User: The target is a Roadblock/LAMTOR2 domain-containing protein from unclassified Deltaproteobacteria.

Target sequence: MALDDILKAFSEELTAFAATGVVHHVEGTSIASRSEAGVDADTGNAYLAEMLKQYRITQAGLGFDDEALSLVLESSAGTALASPLGDSEYLWTVLVGPAANVALTQAVMRKYYDRVLEALPV

Starting minibinder sequence: SKKIYRLTINPPFKSKPSAEEVARKFKGLIRWAKKFFRWLDGDDDDDDDDDDDDDNVRVDLDYDDDDKSVTIIITITEDDDN

The two are predicted to dock like this:
């Protein structure tokens, strides 16, 4: 199943879906994405990639093992979630609007996680 | 008016850190989170000043001793003045 098809199926299970992408964490550019009209996912993804970079820098400075790190960012304008995909150089981003249920969004991300991970280019 | 932003992270601390340690060590992450939230609210000012004043940041920690895990909630409050 192609990565774009997986992201489509994922997005259809969400309330208030706005955008999702599989993003190279260094460059902030997506290899797959889906967004509602008018949503500037590329700019949002670039910010989320920088945040993961800073998170990893701090984790390395603290001497933690490399572990999966995730971010949840909530505001009245909406919610963003970002999760590294295994040991890859990609992260998975999701943006949902204010009406979304964050716990449901997280649960649906967990449901599709392995499929997204297995669909990454090597 | 005021805008409230929340950033939630789960770093693998094995014991509860102090709020001051978190604010200091995650300052880079917090700075980029502020940029993201302002972008999300429609603020297109790319010269958004790095707010060196951390008075607008609150750190709350939830430590689960059974799982040896920490959930960190970083609350950023910004004025929405014209």
């Amino acid at each position: 199943m192609a990565l774009d098809d997986i992201l489509k199926a994922f997005s259809e299970e969400l309330t208030a879906f706005a955008a999702t992408g599989v993003v190279h964490h260094v460059e902030g550019t997506s290899i797959a994405s889906r967004s509602e009209a008018g949503v500037d996912a590329d700019t949002g993804n670039a910010y989320l990639a920088e945040m993961l970079k800073q998170y990893r820098i701090t984790q390395a400075g603290l001497g933690f093992d490399d572990e999966a790190l995730s971010l949840v960012l909530e505001s009245s304008a909406g919610t963003a979630l970002a999760s590294p995909l295994g040991d890859s150089e990609y992260l998975w981003t999701v943006l949902v609007g204010p009406a979304a249920n964050v716990a449901l969004t997280q649960a649906v991300m967990r449901k599709y996680y392995d499929r997204v991970l297995e669909a990454l280019p090597v | 008016s005021k805008k409230i932003y929340r950033l939630t992270i789960n770093p693998p601390f094995k014991s509860k850190p102090s709020a001051e340690e978190v604010a200091r060590k995650f300052k880079g992450l917090i700075r980029w989170a502020k940029k993201f939230f302002r972008w999300l609210d429609g603020d297109d000012d790319d010269d958004d000043d790095d707010d060196d004043d951390d008075d607008n940041v609150r750190v709350d920690l939830d430590y689960d001793d059974d799982d040896k895990s920490v959930t960190i909630i970083i609350t950023i409050t910004e004025d929405d003045d014209n």

All structures and binding outcomes here are computed predictions, with no experiment behind them.

What does L29M, in the binder's first helix, do?

Expert: It is predicted to leave binding about the same, so the starting design remains the baseline. Methionine lies against target M51, Y55 and L71 just as leucine does, suggesting that either hydrophobic side chain suits this patch.

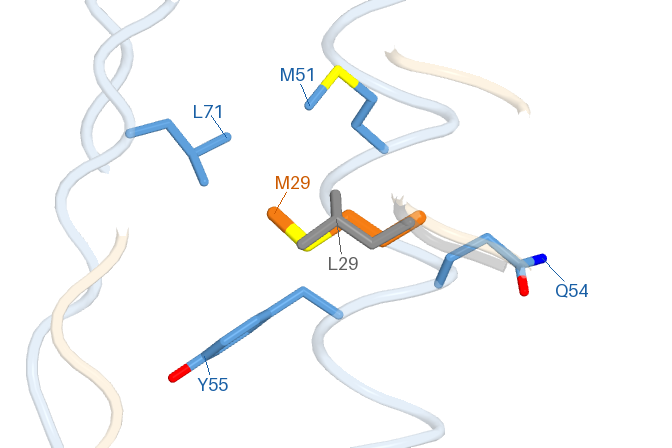
L29M beside target M51, Q54, Y55 and L71, with the old side chain gray, the new one orange and target residues blue. Each close-up shows one of several predicted models, with close polar atoms joined by dashes; the discussion ignores those that don't recur across predictions.

User: And F37H, further along that helix?

Expert: This swap is predicted to weaken binding greatly and is dropped. Phenylalanine covers L73, E74 and S75 on a target strand, whereas histidine meets only target A77 in the adjoining loop. The smaller, more polar ring is probably a poor partner for the target's leucine.

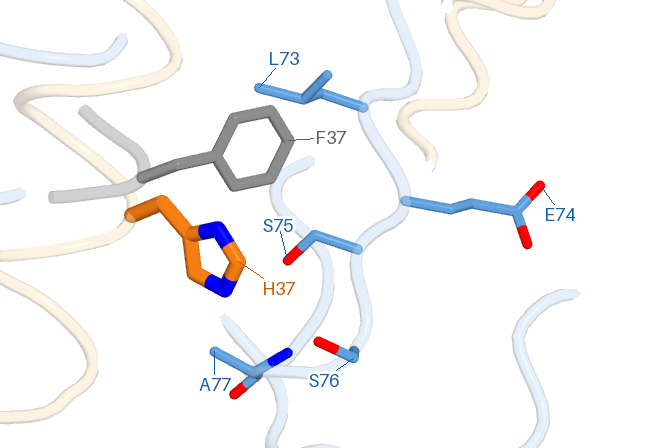
F37H with target L73, E74, S75 and A77.

User: How does the mutant N10A/E21Y/L40N fare?

Expert: Predicted binding weakens sharply, and the baseline stays. Originally, the backbone of binder N10 hydrogen-bonds to target Y55, binder E21 grazes target L62, and binder L40 rests against target A77 and L95. The mutant cannot be placed reliably on the target, so contacts cannot tell us which swap is responsible.

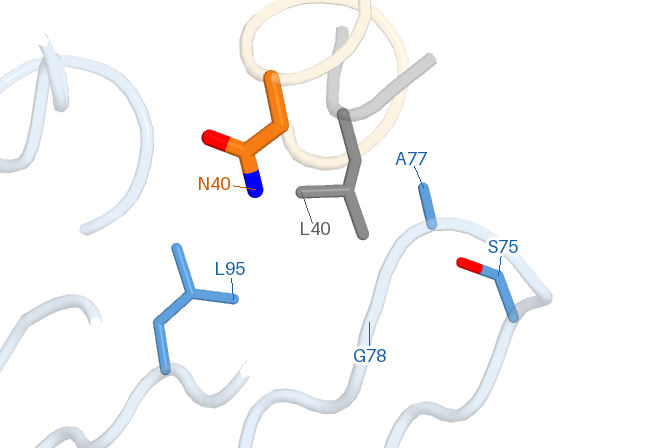
L40N laid onto the earlier design's pose, near target S75, A77, G78 and L95.

User: What about L7W, in the binder's first strand?

Expert: It is predicted to weaken binding severely, so leucine stays. Leucine touches target L73, and tryptophan also reaches M51 and L71. However, binder N10 loses its bond to target Y55, and binder P12 and F13 part from target F64 and L62 respectively. Although other contacts form, the bulky ring may unsettle this strand, whose backbone pairs with the target's.

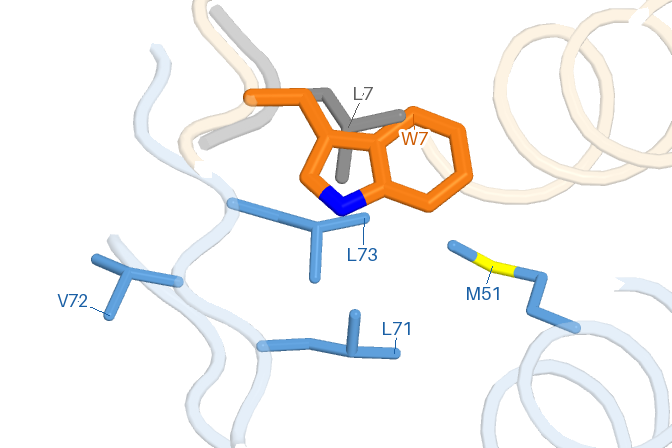
L7W with target M51, L71, V72 and L73.

User: What happens with L7I/W32E/D41S?

Expert: Predicted binding holds roughly steady, and the swaps are not kept. Isoleucine preserves the contact with target L73. In the binder helix, W32 spans target Y47, E50, M51 and Q54, while glutamate retains only E50 and M51 and brings a like charge near E50. Binder position 41 stays at the fringe, near target A77. The large ring at binder position 32 appears dispensable.

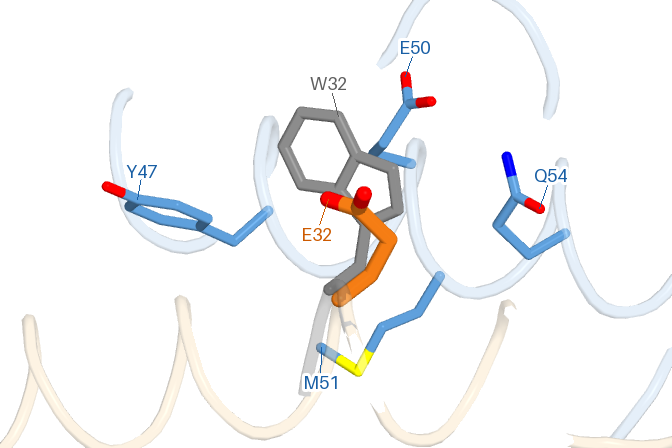
W32E with target Y47, E50, M51 and Q54.

User: And N10L/F26Y/A33F?

Expert: Together they are predicted to weaken binding drastically, and all are discarded. In the baseline, binder N10 bonds to target Y55, binder F26 lies against target Y55 and T58, and binder A33 meets target M51. No dependable bound arrangement emerges for the mutant. An added hydroxyl or ring could crowd the helix face, but no swap is isolated.

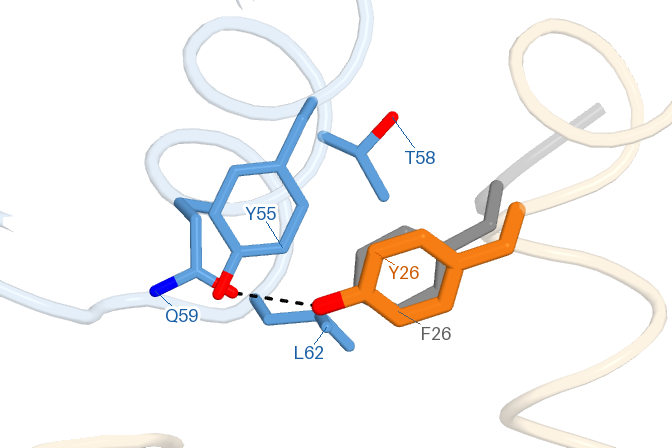
F26Y with target Y55, T58, Q59 and L62.

User: What does K35I do in the helix?

Expert: K35I is predicted to strengthen binding and joins the baseline. Both side chains touch target Y47, but isoleucine offers that ring a compact, uncharged surface, which may suit it better. Binder L7 also gains target M51, and binder I9 gains target L69 and L71. Some contacts disappear, including the bond from binder N10 to target Y55, so losing that bond cannot by itself explain the L7W result.

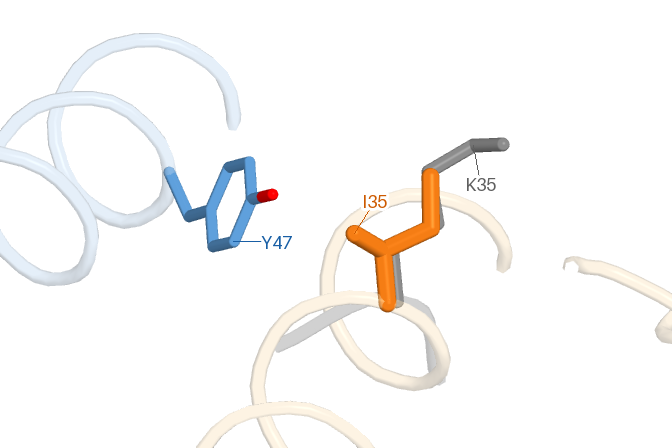
K35I beside target Y47.

User: How does F13L/W32Y/W39S compare with that baseline?

Expert: It is predicted to weaken binding substantially and is set aside. Binder loop residue F13 touches target F64, and binder helix residue W39 covers target D40, T43, G44, Y47 and L95. Neither replacement holds a lasting contact. Tyrosine at binder position 32 keeps target E50 and Q54 but gives up Y47 and M51. Despite a new salt bridge from binder K14 to target D65, the combined loss of aromatic surface probably costs too much.

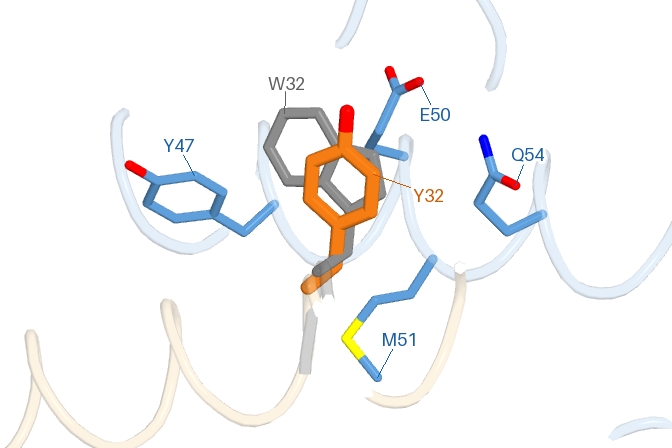
W32Y with target Y47, E50, M51 and Q54.

User: What about I9K, in the first strand?

Expert: This single swap is predicted to weaken binding greatly, so isoleucine stays. It nestles among target Y55, L69 and L71, whereas the lysine mutant has no trustworthy placement. The likely reason is the cost of burying a charge among largely hydrophobic side chains.

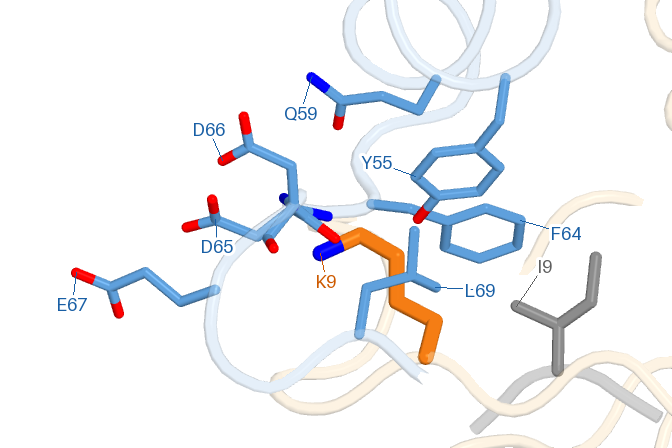
I9K laid onto the earlier design's pose, near target Y55, Q59, F64 and L69.

User: And F37L?

Expert: Predicted binding weakens, and the baseline keeps phenylalanine. Leucine still meets target L73 but no longer reaches E74 or S75. Taken with F37H, this suggests the position needs both hydrophobic character and the breadth of a phenyl ring.

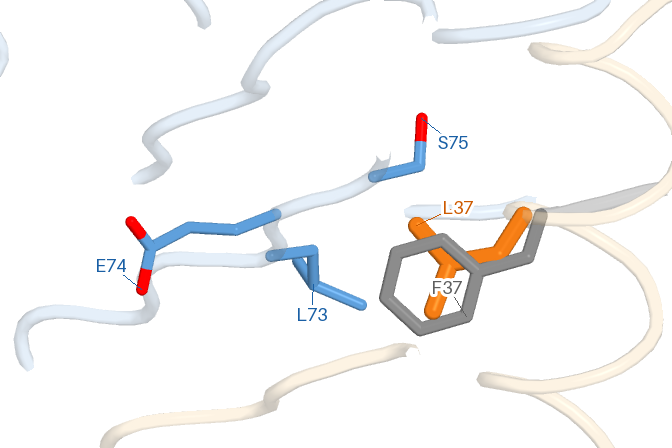
F37L with target L73, E74 and S75.

User: What comes of N10T/P11T/W32V?

Expert: This mutant is predicted to strengthen binding and becomes the baseline, with K35I retained. Binder N10 only brushes target A68 and S70, while T10 forms a backbone hydrogen bond with S70, extending the strand pairing. Binder P11 leans on target Y55 and F64. Its replacement, T11, hydrogen-bonds to target Y55 and the backbones of D65 and A68, and touches F64 and L69.

Unlike proline, threonine has a backbone NH and a hydroxyl, which plausibly help it engage this target loop. Binder V32 keeps only target E50 and M51 of tryptophan's partners. Since the swaps arrive together, none can take sole credit.

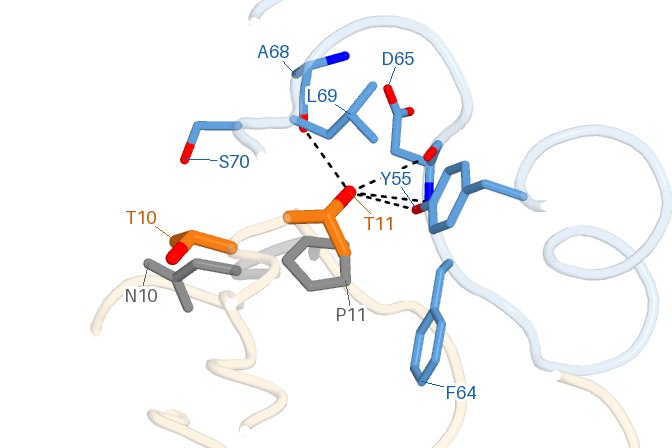
N10T/P11T with target Y55, F64, D65, A68, L69 and S70.

User: How about K25N/L40T/D41F, all in the helix?

Expert: They are predicted to weaken binding and are not carried forward. Binder position 25 touches target L62 either way. Binder L40 and D41 only skim the target, whereas T40 meets target L95 and F41 spreads over target S75, A77, G78, T79 and L95. The added contacts do not explain the decline.

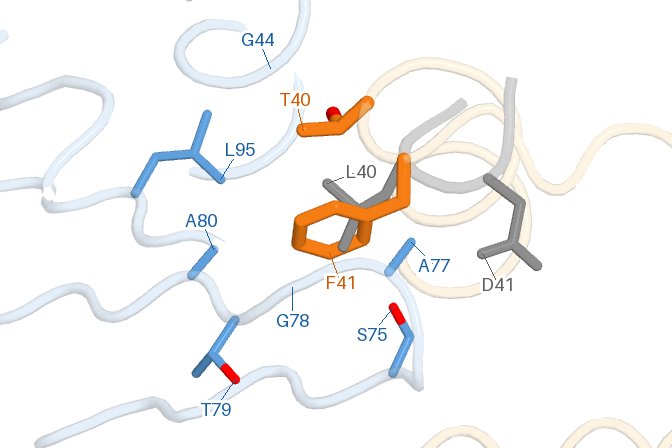
L40T/D41F with target S75, A77, G78, T79 and L95.

User: What does F13V do in the binder loop?

Expert: Binding is predicted to weaken, so phenylalanine remains. Valine still touches target F64, but binder T11 loses its bond to target A68 and its contact with L69, and binder P17 leaves target L62. The larger ring may help hold its neighbors against the target loop.

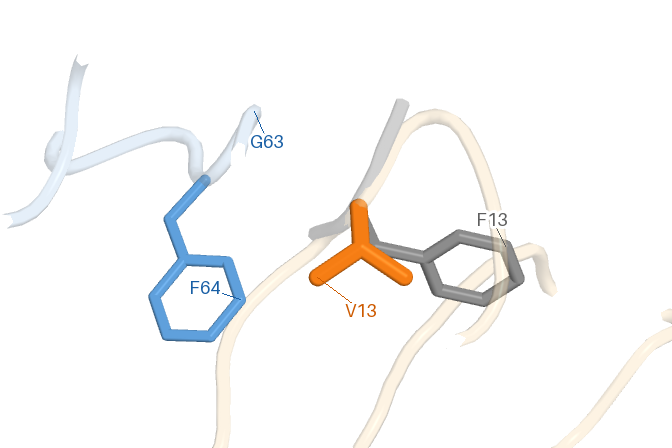
F13V beside target G63 and F64.

User: And Y5N/P12N/S15E?

Expert: Little change in binding is predicted, and the baseline stands. Binder Y5 rests on target S75, which asparagine only grazes. At binder position 12, asparagine loses proline's snug fit against target D65 and A68 but keeps the backbone bond to D65. Binder position 15, previously peripheral, gains a backbone bond to target G63. These gains and losses may offset each other.

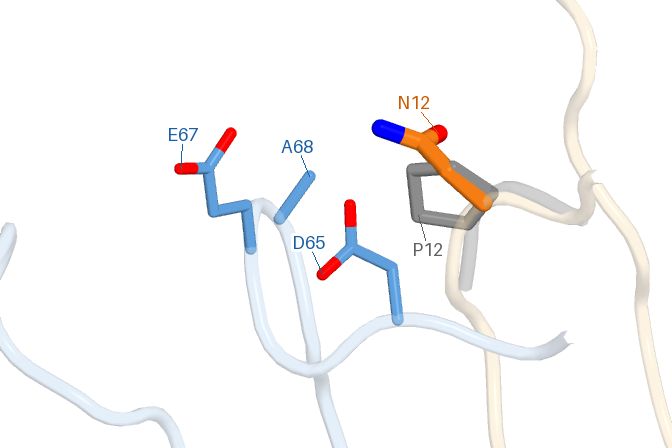
P12N with target D65, E67 and A68.

User: What about P12N/F13Y/L29M?

Expert: Predicted binding is essentially unchanged, and so the baseline is kept. Binder N12 again holds the backbone bond to target D65, and binder M29 adds target Q54 and Y55 to leucine's contact with M51. Binder Y13 meets target F64 as phenylalanine does, consistent with a preference for an aromatic ring here.

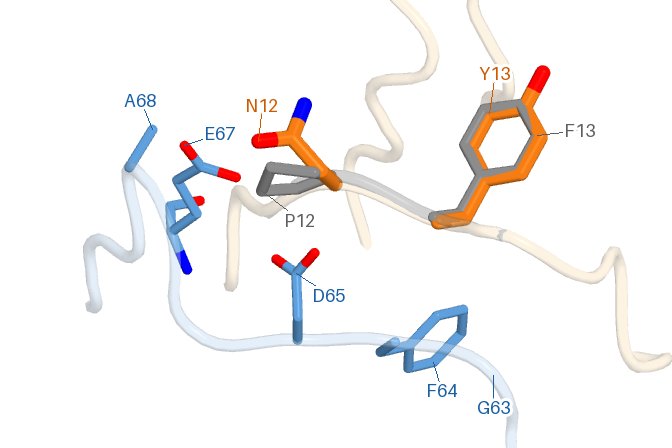
P12N/F13Y with target G63, F64, D65, E67 and A68.

User: How does Y5H/F36Y/W39F fare?

Expert: It is predicted to neither strengthen nor weaken binding appreciably and is not adopted. Binder H5 still touches target S75. Binder Y36 fills the same site as phenylalanine, among target G44, Y47, L48, M51, L73 and A80. Binder F39 keeps target T43, G44 and Y47 but loses D40, while binder D41 gains a hydrogen bond to target S75. Exchanging one ring for another seems tolerable at these positions.

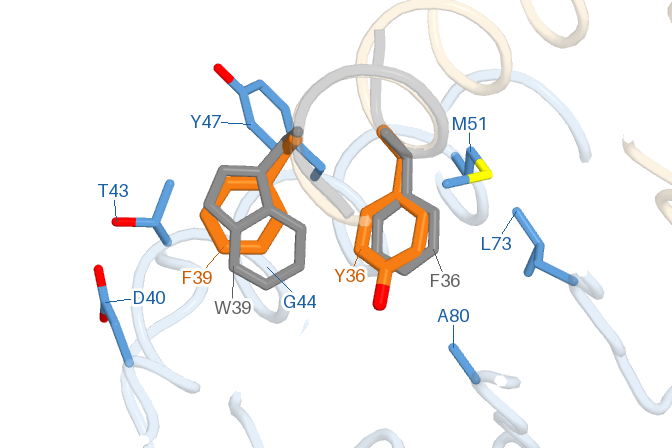
F36Y/W39F with target D40, T43, G44, Y47, M51, L73 and A80.

User: Which design is best overall?

Expert: The strongest predicted binding among the baselines belongs to N10T/P11T/W32V/K35I, and no later mutant improves on it. Its interface is modelled with confidence.

Final sequence: SKKIYRLTITTPFKSKPSAEEVARKFKGLIRVAKIFFRWLDGDDDDDDDDDDDDDNVRVDLDYDDDDKSVTIIITITEDDDN

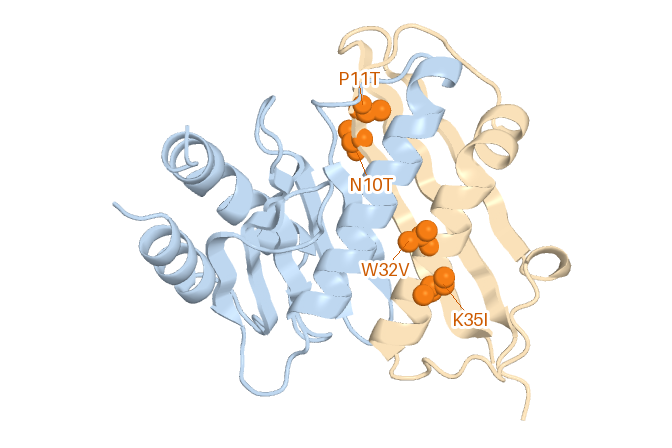
The whole final complex, with the target pale blue, the binder pale orange and side chains that differ from the start as orange spheres.

User: What does this target want from a binder?

Expert: The predictions favor a strand paired with the target's strand, alongside a helix with a hydrophobic face. Binder R6, T8 and T10 make backbone bonds to target E74, V72 and S70. Binder positions 7 and 9 suit medium-sized aliphatic side chains, facing target L73 and L71. Threonines at binder positions 10 and 11, introduced together with valine at 32, extend the hydrogen bonding toward the target loop, where F64 favors an aromatic partner at binder position 13.

On the binder helix, F26 covers target Y55, T58, L62 and F64, and either leucine or methionine at binder position 29 suits target M51. Binder position 32 can be small, 35 does better with isoleucine than lysine, 36 and 39 accept alternative aromatic rings, and 37 favors phenylalanine.

The predictions argue against tryptophan at binder position 7, lysine at 9, valine at 13, histidine or leucine at 37, and shrinking several aromatic side chains at once. Extra contacts alone do not ensure stronger predicted binding.